A binder at this site on a DUF1841 family protein from Fodinibius faced two kinds of chemistry: helices presenting aliphatic and aromatic side chains, and adjoining loops rich in polar and acidic groups. It had to cover the greasy surface without burying polar atoms that had no partner. The binder was a nanobody of 118 residues. All structures and outcomes here were computed, so real binding may differ from what was predicted.

Target sequence: MSNVNPNIAIMITSYNPLQPPDPEEWIALDESERIELVLAYHTQSESDIPNVYLHSTIHAVVEYQIAEGEKYPVKETLERLMQEGLDRHEAIHAIGSILIKYLWEVGSETNDAGDFTNDYFEEVSQLTAQKWFDEFG

Starting nanobody: QVQLVQSGGGLVQAGGSLRLSCAASVRNAVVALMGWYRQAPGKQRELVADIFIDGITNYADSGKGRFTISRDNAKNTVYLQMNRLKPEDTAVYYCHALIVRGVIYRAWGQGTQVTVSS

Folding the sequences together gives this model.
């Protein structure tokens, strides 16, 4: 333990989806910093991802929502998915697939009708490991 | 909280070119999608082009082959290069973005007039 000085900021230096980041430190990062940390993981560990920037961006956003705790239903869903048999990385992927779906749907619309935020979180709150395997597995 | 600031536009002769820019001022948010809509007098607002953060693009038929969308993710800025402009391209062009900061919402720029004279 090389950094115990209370006057030195504790900074996240690497990201591994199997090891949750400190929530307060994760929230304190800029959006670009969170994305860069996740990108570094994926470029080293999963180099055959077709769109590594989008993938890493979605992971970083889901991690942010997890770090906010009870503010969103995302942490609760993550924990439930892991109890149902997914590892942490797989559970983040499952939640991220819902986020991508709503971003595509909103981006494809020609008008601004509706509030997709509530629909995204509602679908996340209903997600189960079985639904994930049935629909995406 | 999020502002989309547009630049570019103006008056150009038919056959000419214009480049529109739009920058998103964000902190602790993701600009997942950026793009352009336009609205001509008496018509509904219509998509021109959009681009995801990963570079995947979507173009409306009206500008396909003449318009090119691109983005600089480091600056959260989107560009629309419009070539071989026609009088029917005359419209107010609106930048739009899909922002993720815990929630998903859409933001709009102030609009910029593009006028193509014959």
């Amino acid at each position: 333990m090389s950094n115990v000085n209370p006057n030195i900021a504790i900074m996240i230096t690497s990201y591994n989806p199997l090891q949750p980041p400190d929530p307060e430190e994760w929230i304190a990062l800029d959006e670009s910093e969170r994305i860069e940390l996740v990108l570094a993981y994926h470029t080293q560990s999963e180099s055959d991802i077709p769109n590594v920037y989008l993938h890493s961006t979605i992971h970083a956003v889901v991690e942010y929502q997890i770090a906010e705790g009870e503010k969103y239903p995302v942490k609760e869903t993550l924990e439930r998915l892991m109890q149902e048999g997914l590892d942490r990385h797989e559970a983040i992927h499952a939640i991220g697939s819902i986020l991508i779906k709503y971003l595509w749907e909103v981006g494809s619309e020609t008008n601004d009708a509706g509030d997709f935020t509530n629909d995204y979180f509602e679908e996340v709150s209903q997600l189960t490991a079985q639904k994930w395997f049935d629909e995406f597995g | 909280q999020v502002q989309l600031v547009q630049s570019g536009g103006g008056l150009v002769q038919a056959g000419g070119s214009l480049r529109l820019s739009c920058a998103a001022s964000v902190r602790n948010a993701v600009v997942a999608l950026m793009g352009w809509y336009r609205q001509a007098p008496g018509k509904q607002r219509e998509l021109v082009a959009d681009i995801f953060i990963d570079g995947i693009t979507n173009y409306a038929d009206s500008g396909k082959g003449r318009f090119t969308i691109s983005r600089d993710n480091a600056k959260n800025t989107v560009y629309l290069q419009m070539n071989r402009l026609k009088p029917e391209d005359t419209a107010v062009y609106y930048c739009h973005a899909l922002i993720v900061r815990g929630v998903i919402y859409r933001a709009w720029g102030q609009g910029t007039q593009v006028t193509v004279s014959s």

Numbering ran sequentially along each chain, with no antibody scheme. At the start, the nanobody's CDR1 reached target residues including D30, V61 and L103, its CDR2 lay against target N51, L54 and W104, and its CDR3 touched target Q65, L99, V106 and T117. Each step made one edit in the reference, the best design so far, which was initially the starting nanobody.

The first step, D54G in CDR2, ranked higher and became the reference. The aspartate had hydrogen-bonded to target N51 and packed against target N51 and L54. Glycine kept a hydrogen bond to N51, made through its backbone. The side chain was evidently dispensable, and glycine's flexibility may have helped the loop settle against the target.

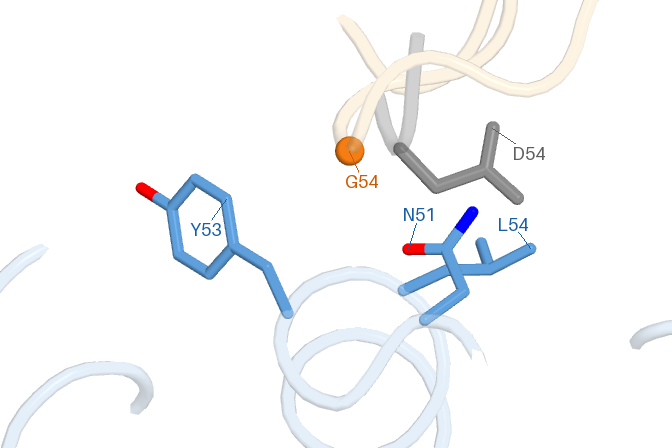
Close-up of D54G with target N51, Y53 and L54, showing the old side chain in gray, the new one in orange and target residues in blue. In every panel, a dashed line is a polar contact in that particular model; only those that persist from model to model count as bonds in the text.

With V30F in CDR1, the design scored below the reference. Valine had rested against target E31 and I35, whereas the phenylalanine variant could not be placed on the target with confidence. The ring may have been too bulky, although no reliable contacts were available to test that idea.

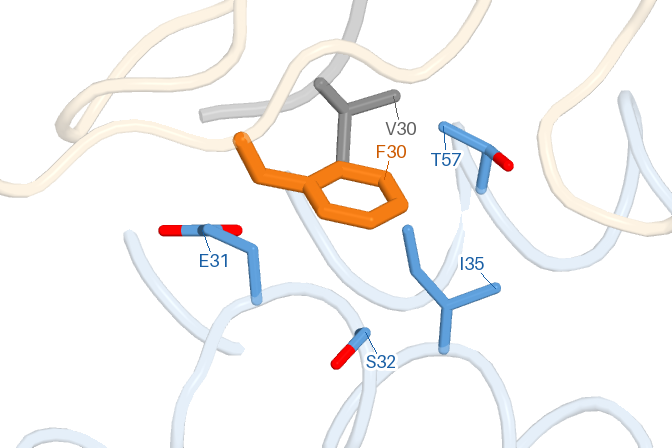
V30F with target E31, S32, I35 and T57.

V30M, at the same position, also ranked lower. Methionine is hydrophobic and more flexible than phenylalanine, yet it too left the docking uncertain. This suggested that the surface by target E31 and I35 suited a compact side chain better than a long one.

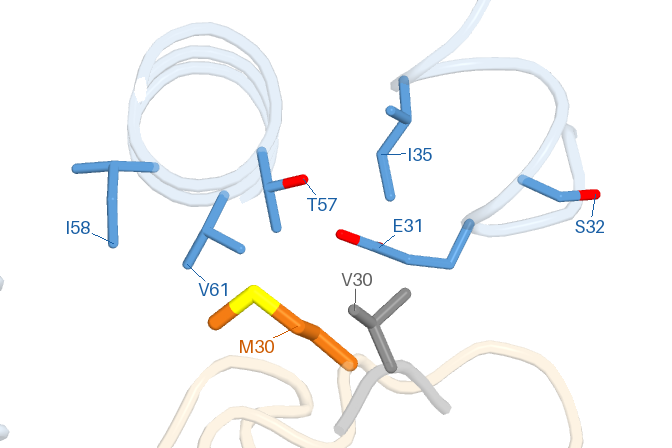
V30M with target E31, S32, I35, T57, I58 and V61.

The CDR3 edit V103Y scored about level with the reference and was not kept. Tyrosine preserved valine's packing on target Y72 and T117 and also reached target F121, while nanobody N28 lost its hydrogen bond to the backbone of target E31. The added aromatic contact brought no net benefit.

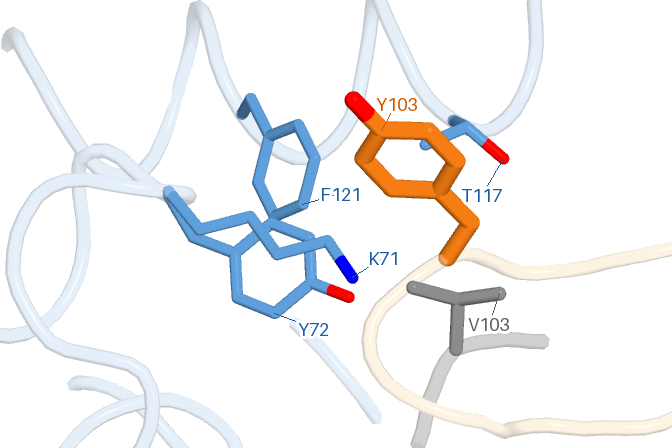
V103Y with target K71, Y72, T117 and F121.

G54E left the ranking essentially unchanged, and glycine stayed. The pose shifted, with glutamate lying against target Y53 in place of the backbone bond to target N51. Nanobody I104 gained target V61, but nanobody F52 and I56 lost packing on target L103 and W104, respectively. Since glutamate was tolerated, charge removal alone was an unlikely explanation for the earlier gain from D54G.

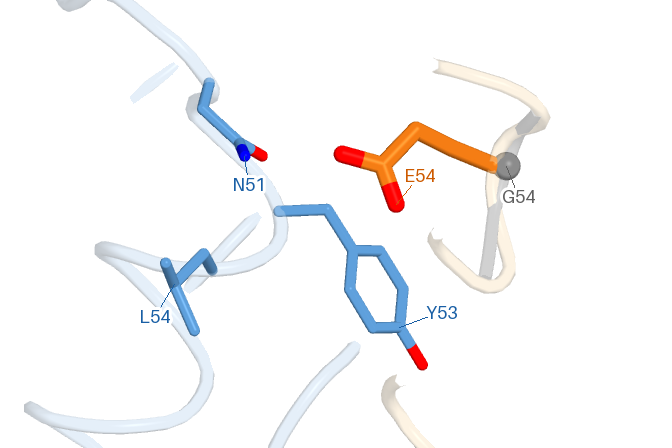
G54E with target N51, Y53 and L54, the old binder laid onto the new pose.

R106I in CDR3 was predicted to weaken binding sharply. Arginine had packed on target F116, and with isoleucine the complex had no dependable arrangement. A long, positive side chain plausibly suited the acidic target loop nearby, where a short, branched hydrocarbon could offer neither charge nor hydrogen bonds.

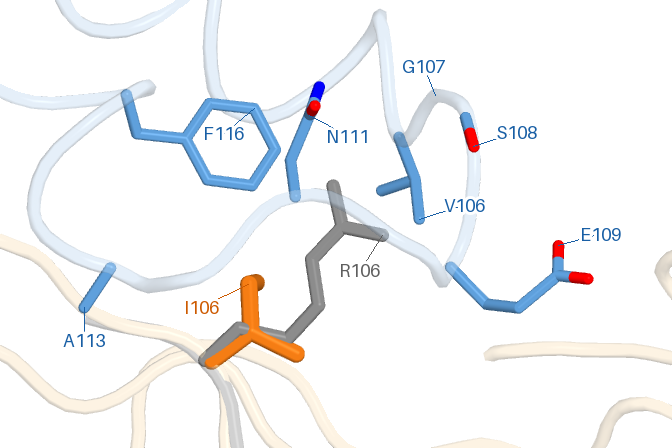
R106I on the earlier design's pose, with target V106, G107, S108, E109, N111, A113 and F116.

After G55S in CDR2, the modelled interface deteriorated. Glycine had only grazed target N51, and serine found no consistent partner. Nanobody I56 lost its packing on target N51, and nanobody N28 its bond to the backbone of target E31. Glycine may have allowed a loop shape that serine disfavored.

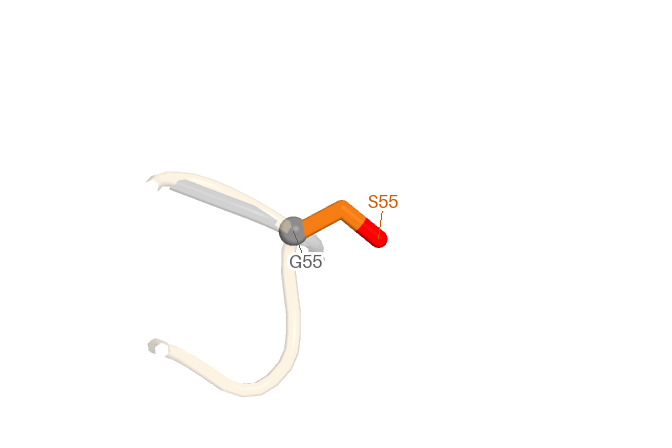
G55S, the old binder laid onto the new pose, with no target residue near enough to draw.

Y105R in CDR3 ranked alongside the reference and was set aside. Tyrosine had made no lasting contact with the target, and arginine merely brushed target F116, while nanobody I56 lost touch with target W104. In this pose the position seemed to contribute little.

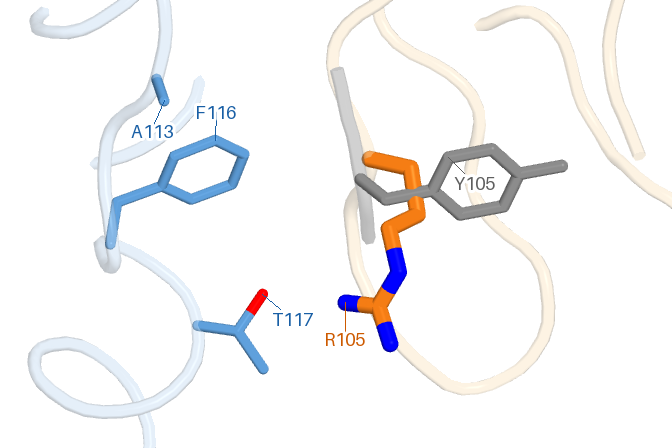
Y105R with target A113, F116 and T117.

The step L98F, also in CDR3, scored far below the reference. Leucine had packed against target L103, and the phenylalanine variant yielded no trustworthy pose. Both side chains are hydrophobic, so the likely problem was shape, with a rigid ring failing to fit where leucine had.

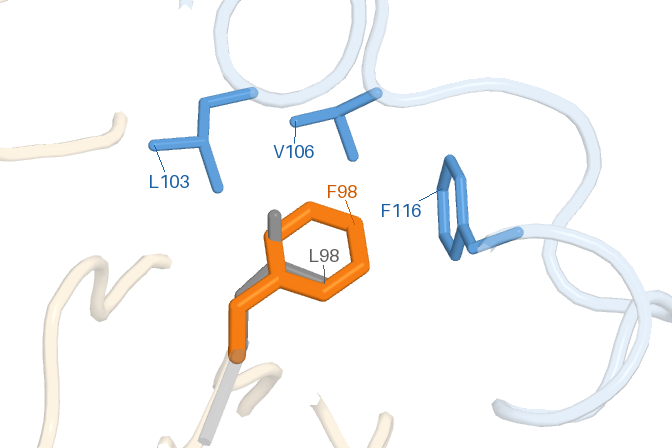
L98F on the earlier design's pose, with target L103, V106 and F116.

R101G in CDR3 was predicted to strengthen binding and was carried forward. Arginine had scarcely reached target E31, whereas glycine hydrogen-bonded to target Q65 through its backbone. The pose shifted: nanobody V100 gained packing on target L99, and nanobody I104 gained packing on target T117 and a backbone-to-backbone bond with target F116. In exchange, nanobody I104 left target L103, nanobody V103 left target Y72, and nanobody N28 lost its bond to target E31. Removing a large, little-used side chain apparently let CDR3 seat its main chain against the target.

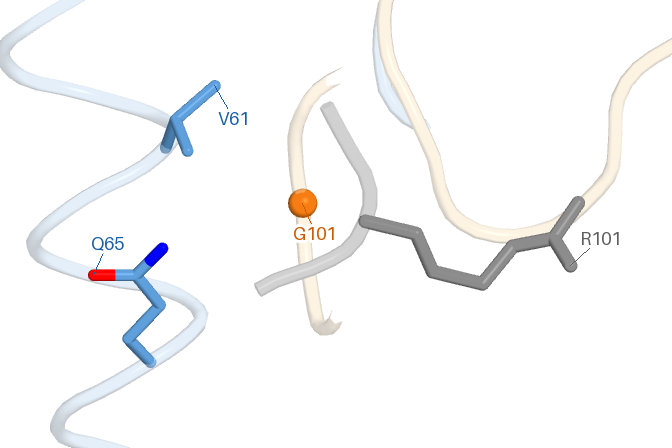
R101G with target V61 and Q65, the old binder laid onto the new pose.

V30G ranked lower than this new reference. Valine by then packed on target E31, T57 and V61, while glycine retained only a glancing contact with E31. Nanobody V100 traded target L99 for L103, and nanobody I104 lost its packing on target T117. Together with the larger replacements, this suggested that valine was close to the size the site could use.

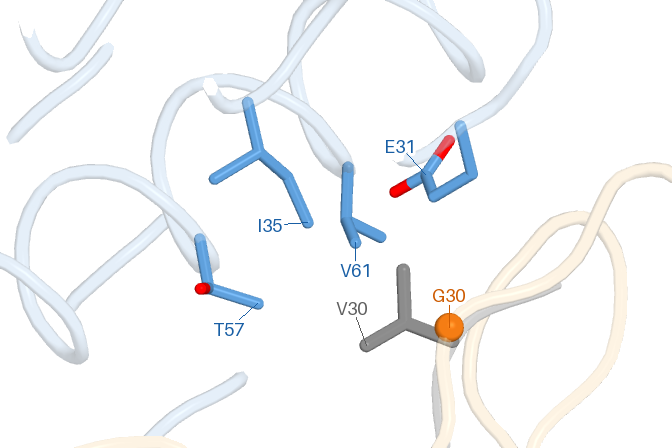
V30G with target E31, I35, T57 and V61.

The modelled interface was about as good after I53L in CDR2, and isoleucine was retained. Leucine kept the packing on target Y53 and T57 and added target L54. Nanobody N28 gained contacts with target R34 and Y64, and nanobody V100 exchanged target V61 for L103. However, nanobody I104 lost its backbone bond with target F116 and its packing on target T117, so gains and losses may have cancelled.

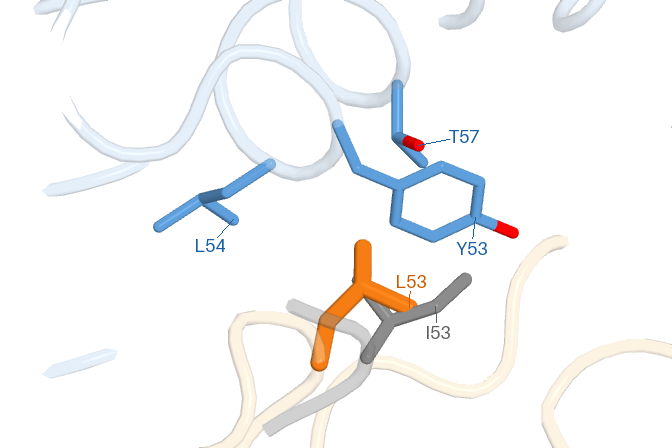
I53L with target Y53, L54 and T57.

G102V in CDR3 scored above the reference and replaced it. Glycine had hovered near target Y64, Y72, T117 and F121 with little contact. Valine packed against both tyrosines, and nanobody R106 gained a hydrogen bond to the backbone of target N111. A small hydrophobic side chain probably filled space beside the aromatic rings that glycine had left empty.

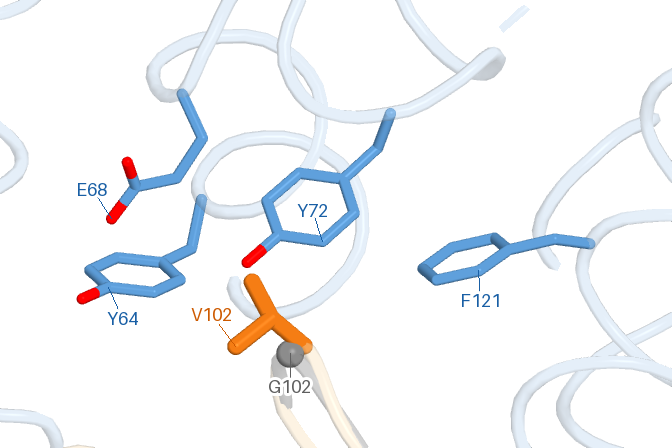
G102V with target Y64, E68, Y72 and F121.

V103R made no appreciable difference to the ranking and was not adopted. Valine had only skimmed target T117, and arginine formed a salt bridge with target D115. Meanwhile, nanobody Y37 lost its hold on target E109 and T110, and nanobody V100 left target L99. The salt bridge may have been worth no more than the contacts given up.

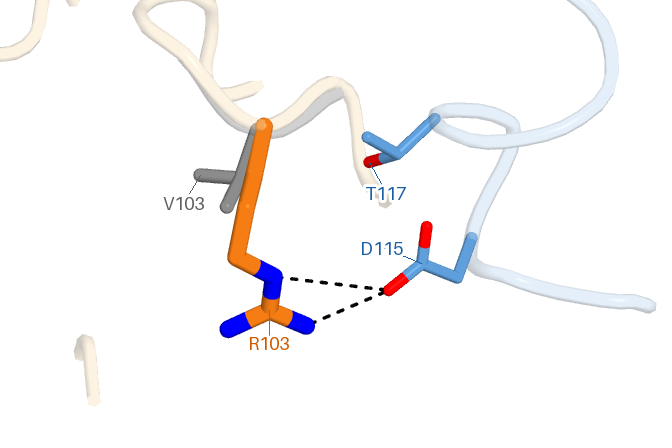
V103R with target D115 and T117.

I53L, tried again with V102 now in the nanobody, ranked lower. Leucine again added target L54 to Y53 and T57, and nanobody N28 and V100 made the same gains as before. This time nanobody I104 lost a backbone bond with target T117, nanobody R106 its bond to target N111, and nanobody I56 its packing on target N51. The effect of the edit thus appeared to depend on its background, and extra local packing did not guarantee a better design.

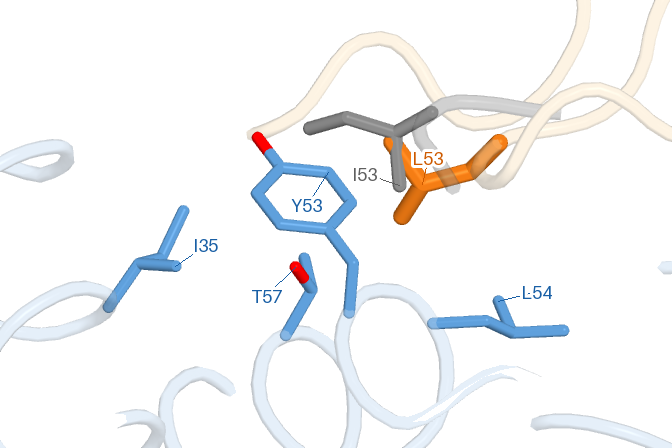
I53L with target I35, Y53, L54 and T57.

With V103P, the modelled interface deteriorated greatly. Proline lightly touched target D115 and T117, little different from valine's faint contact with T117. Elsewhere, nanobody Y37, G54 and G101 lost their hydrogen bonds to target E109, N51 and Q65, respectively. Because tyrosine and arginine had been tolerated here, the likely cause was proline's constrained backbone, which also lacks an amide hydrogen.

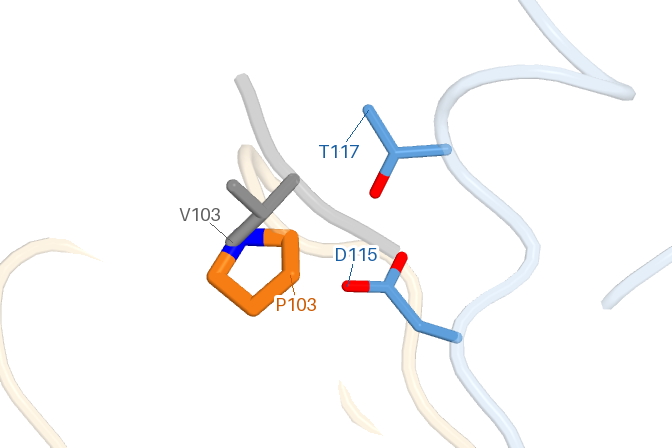
V103P with target D115 and T117.

I104Q in CDR3 scored much the same as the reference, which stayed in place. Glutamine gave up isoleucine's packing on target L99 and hydrogen-bonded to target Q65, while keeping the packing on target F116 and Y120 and the backbone bonds to target F116 and T117. Nanobody V100 and V102 also picked up target L103 and E68, respectively. The preserved main-chain pairing may explain why a polar side chain was acceptable.

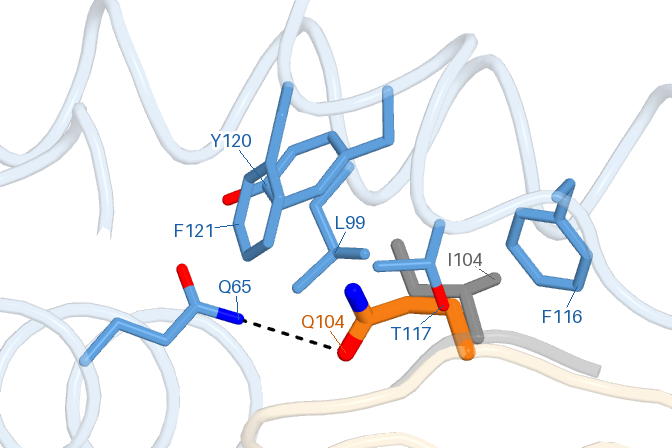
I104Q with target Q65, L99, F116, T117, Y120 and F121.

L33V in CDR1 ranked higher and became the reference. Leucine had lain against target G107, whereas valine packed on target L103 and V106, and nanobody L98 gained contact with target F116. The shorter side chain seemed to let this face of the nanobody fit more closely onto the hydrophobic helix.

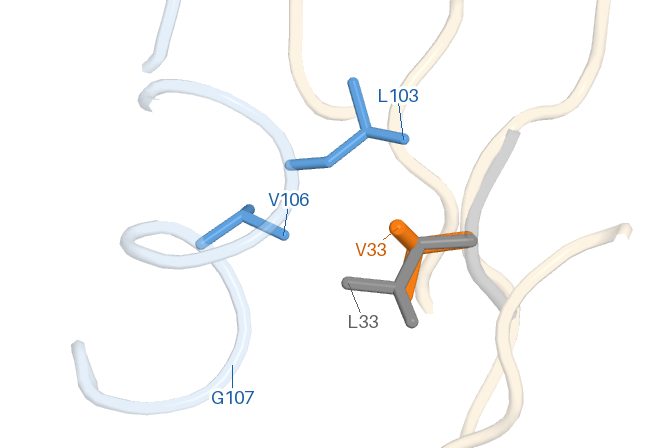
L33V with target L103, V106 and G107.

That design was the best overall. It carried D54G, R101G, G102V and L33V, ranked far higher than the start, and had a confidently predicted interface.

Final nanobody: QVQLVQSGGGLVQAGGSLRLSCAASVRNAVVAVMGWYRQAPGKQRELVADIFIGGITNYADSGKGRFTISRDNAKNTVYLQMNRLKPEDTAVYYCHALIVGVVIYRAWGQGTQVTVSS

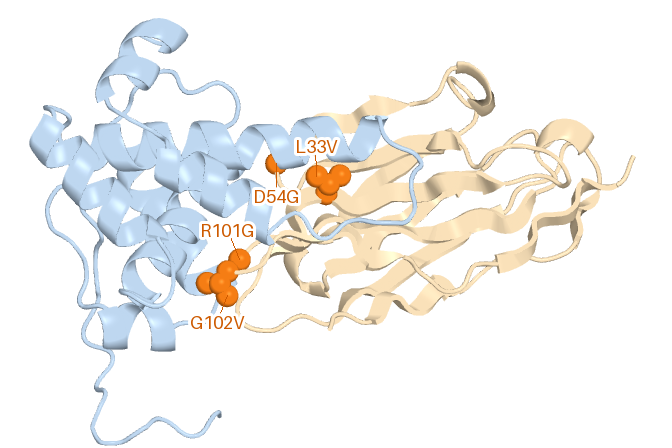
The whole final complex, with the target in pale blue, the nanobody in pale orange and the side chains that differ from the start as orange spheres.

For this target, the predictions favored compact hydrophobic side chains against the helices. Nanobody V30 covered target E31, T57 and V61, nanobody V33 and L98 met target L103 and V106, and nanobody V102 rested on target Y64 and Y72. Nanobody I53 packed on target Y53 and T57. Nanobody F52, on target L54, L103 and W104, and nanobody V100, on target V61 and L99, extended the hydrophobic surface, although neither was edited.

The predictions also favored main-chain hydrogen bonds: from nanobody G54 to target N51, from nanobody G101 to target Q65, and from nanobody position 104, as isoleucine or glutamine, to target F116 and T117. At the acidic loop they favored keeping nanobody R106, which ended with a salt bridge to target E109 and several bonds to the target backbone. The unedited framework residues Y37 and R45 supported it, bonding to the target backbone and pairing with target D112, respectively.

The choices to avoid in the nanobody, according to the predictions, were an aromatic ring at 98, isoleucine at 106 and proline at 103, followed by a large side chain or glycine at 30, serine at 55 and, in the later background, leucine at 53. Otherwise, nanobody positions 103 and 105 accepted the replacements tried, but their new contacts brought no predicted gain.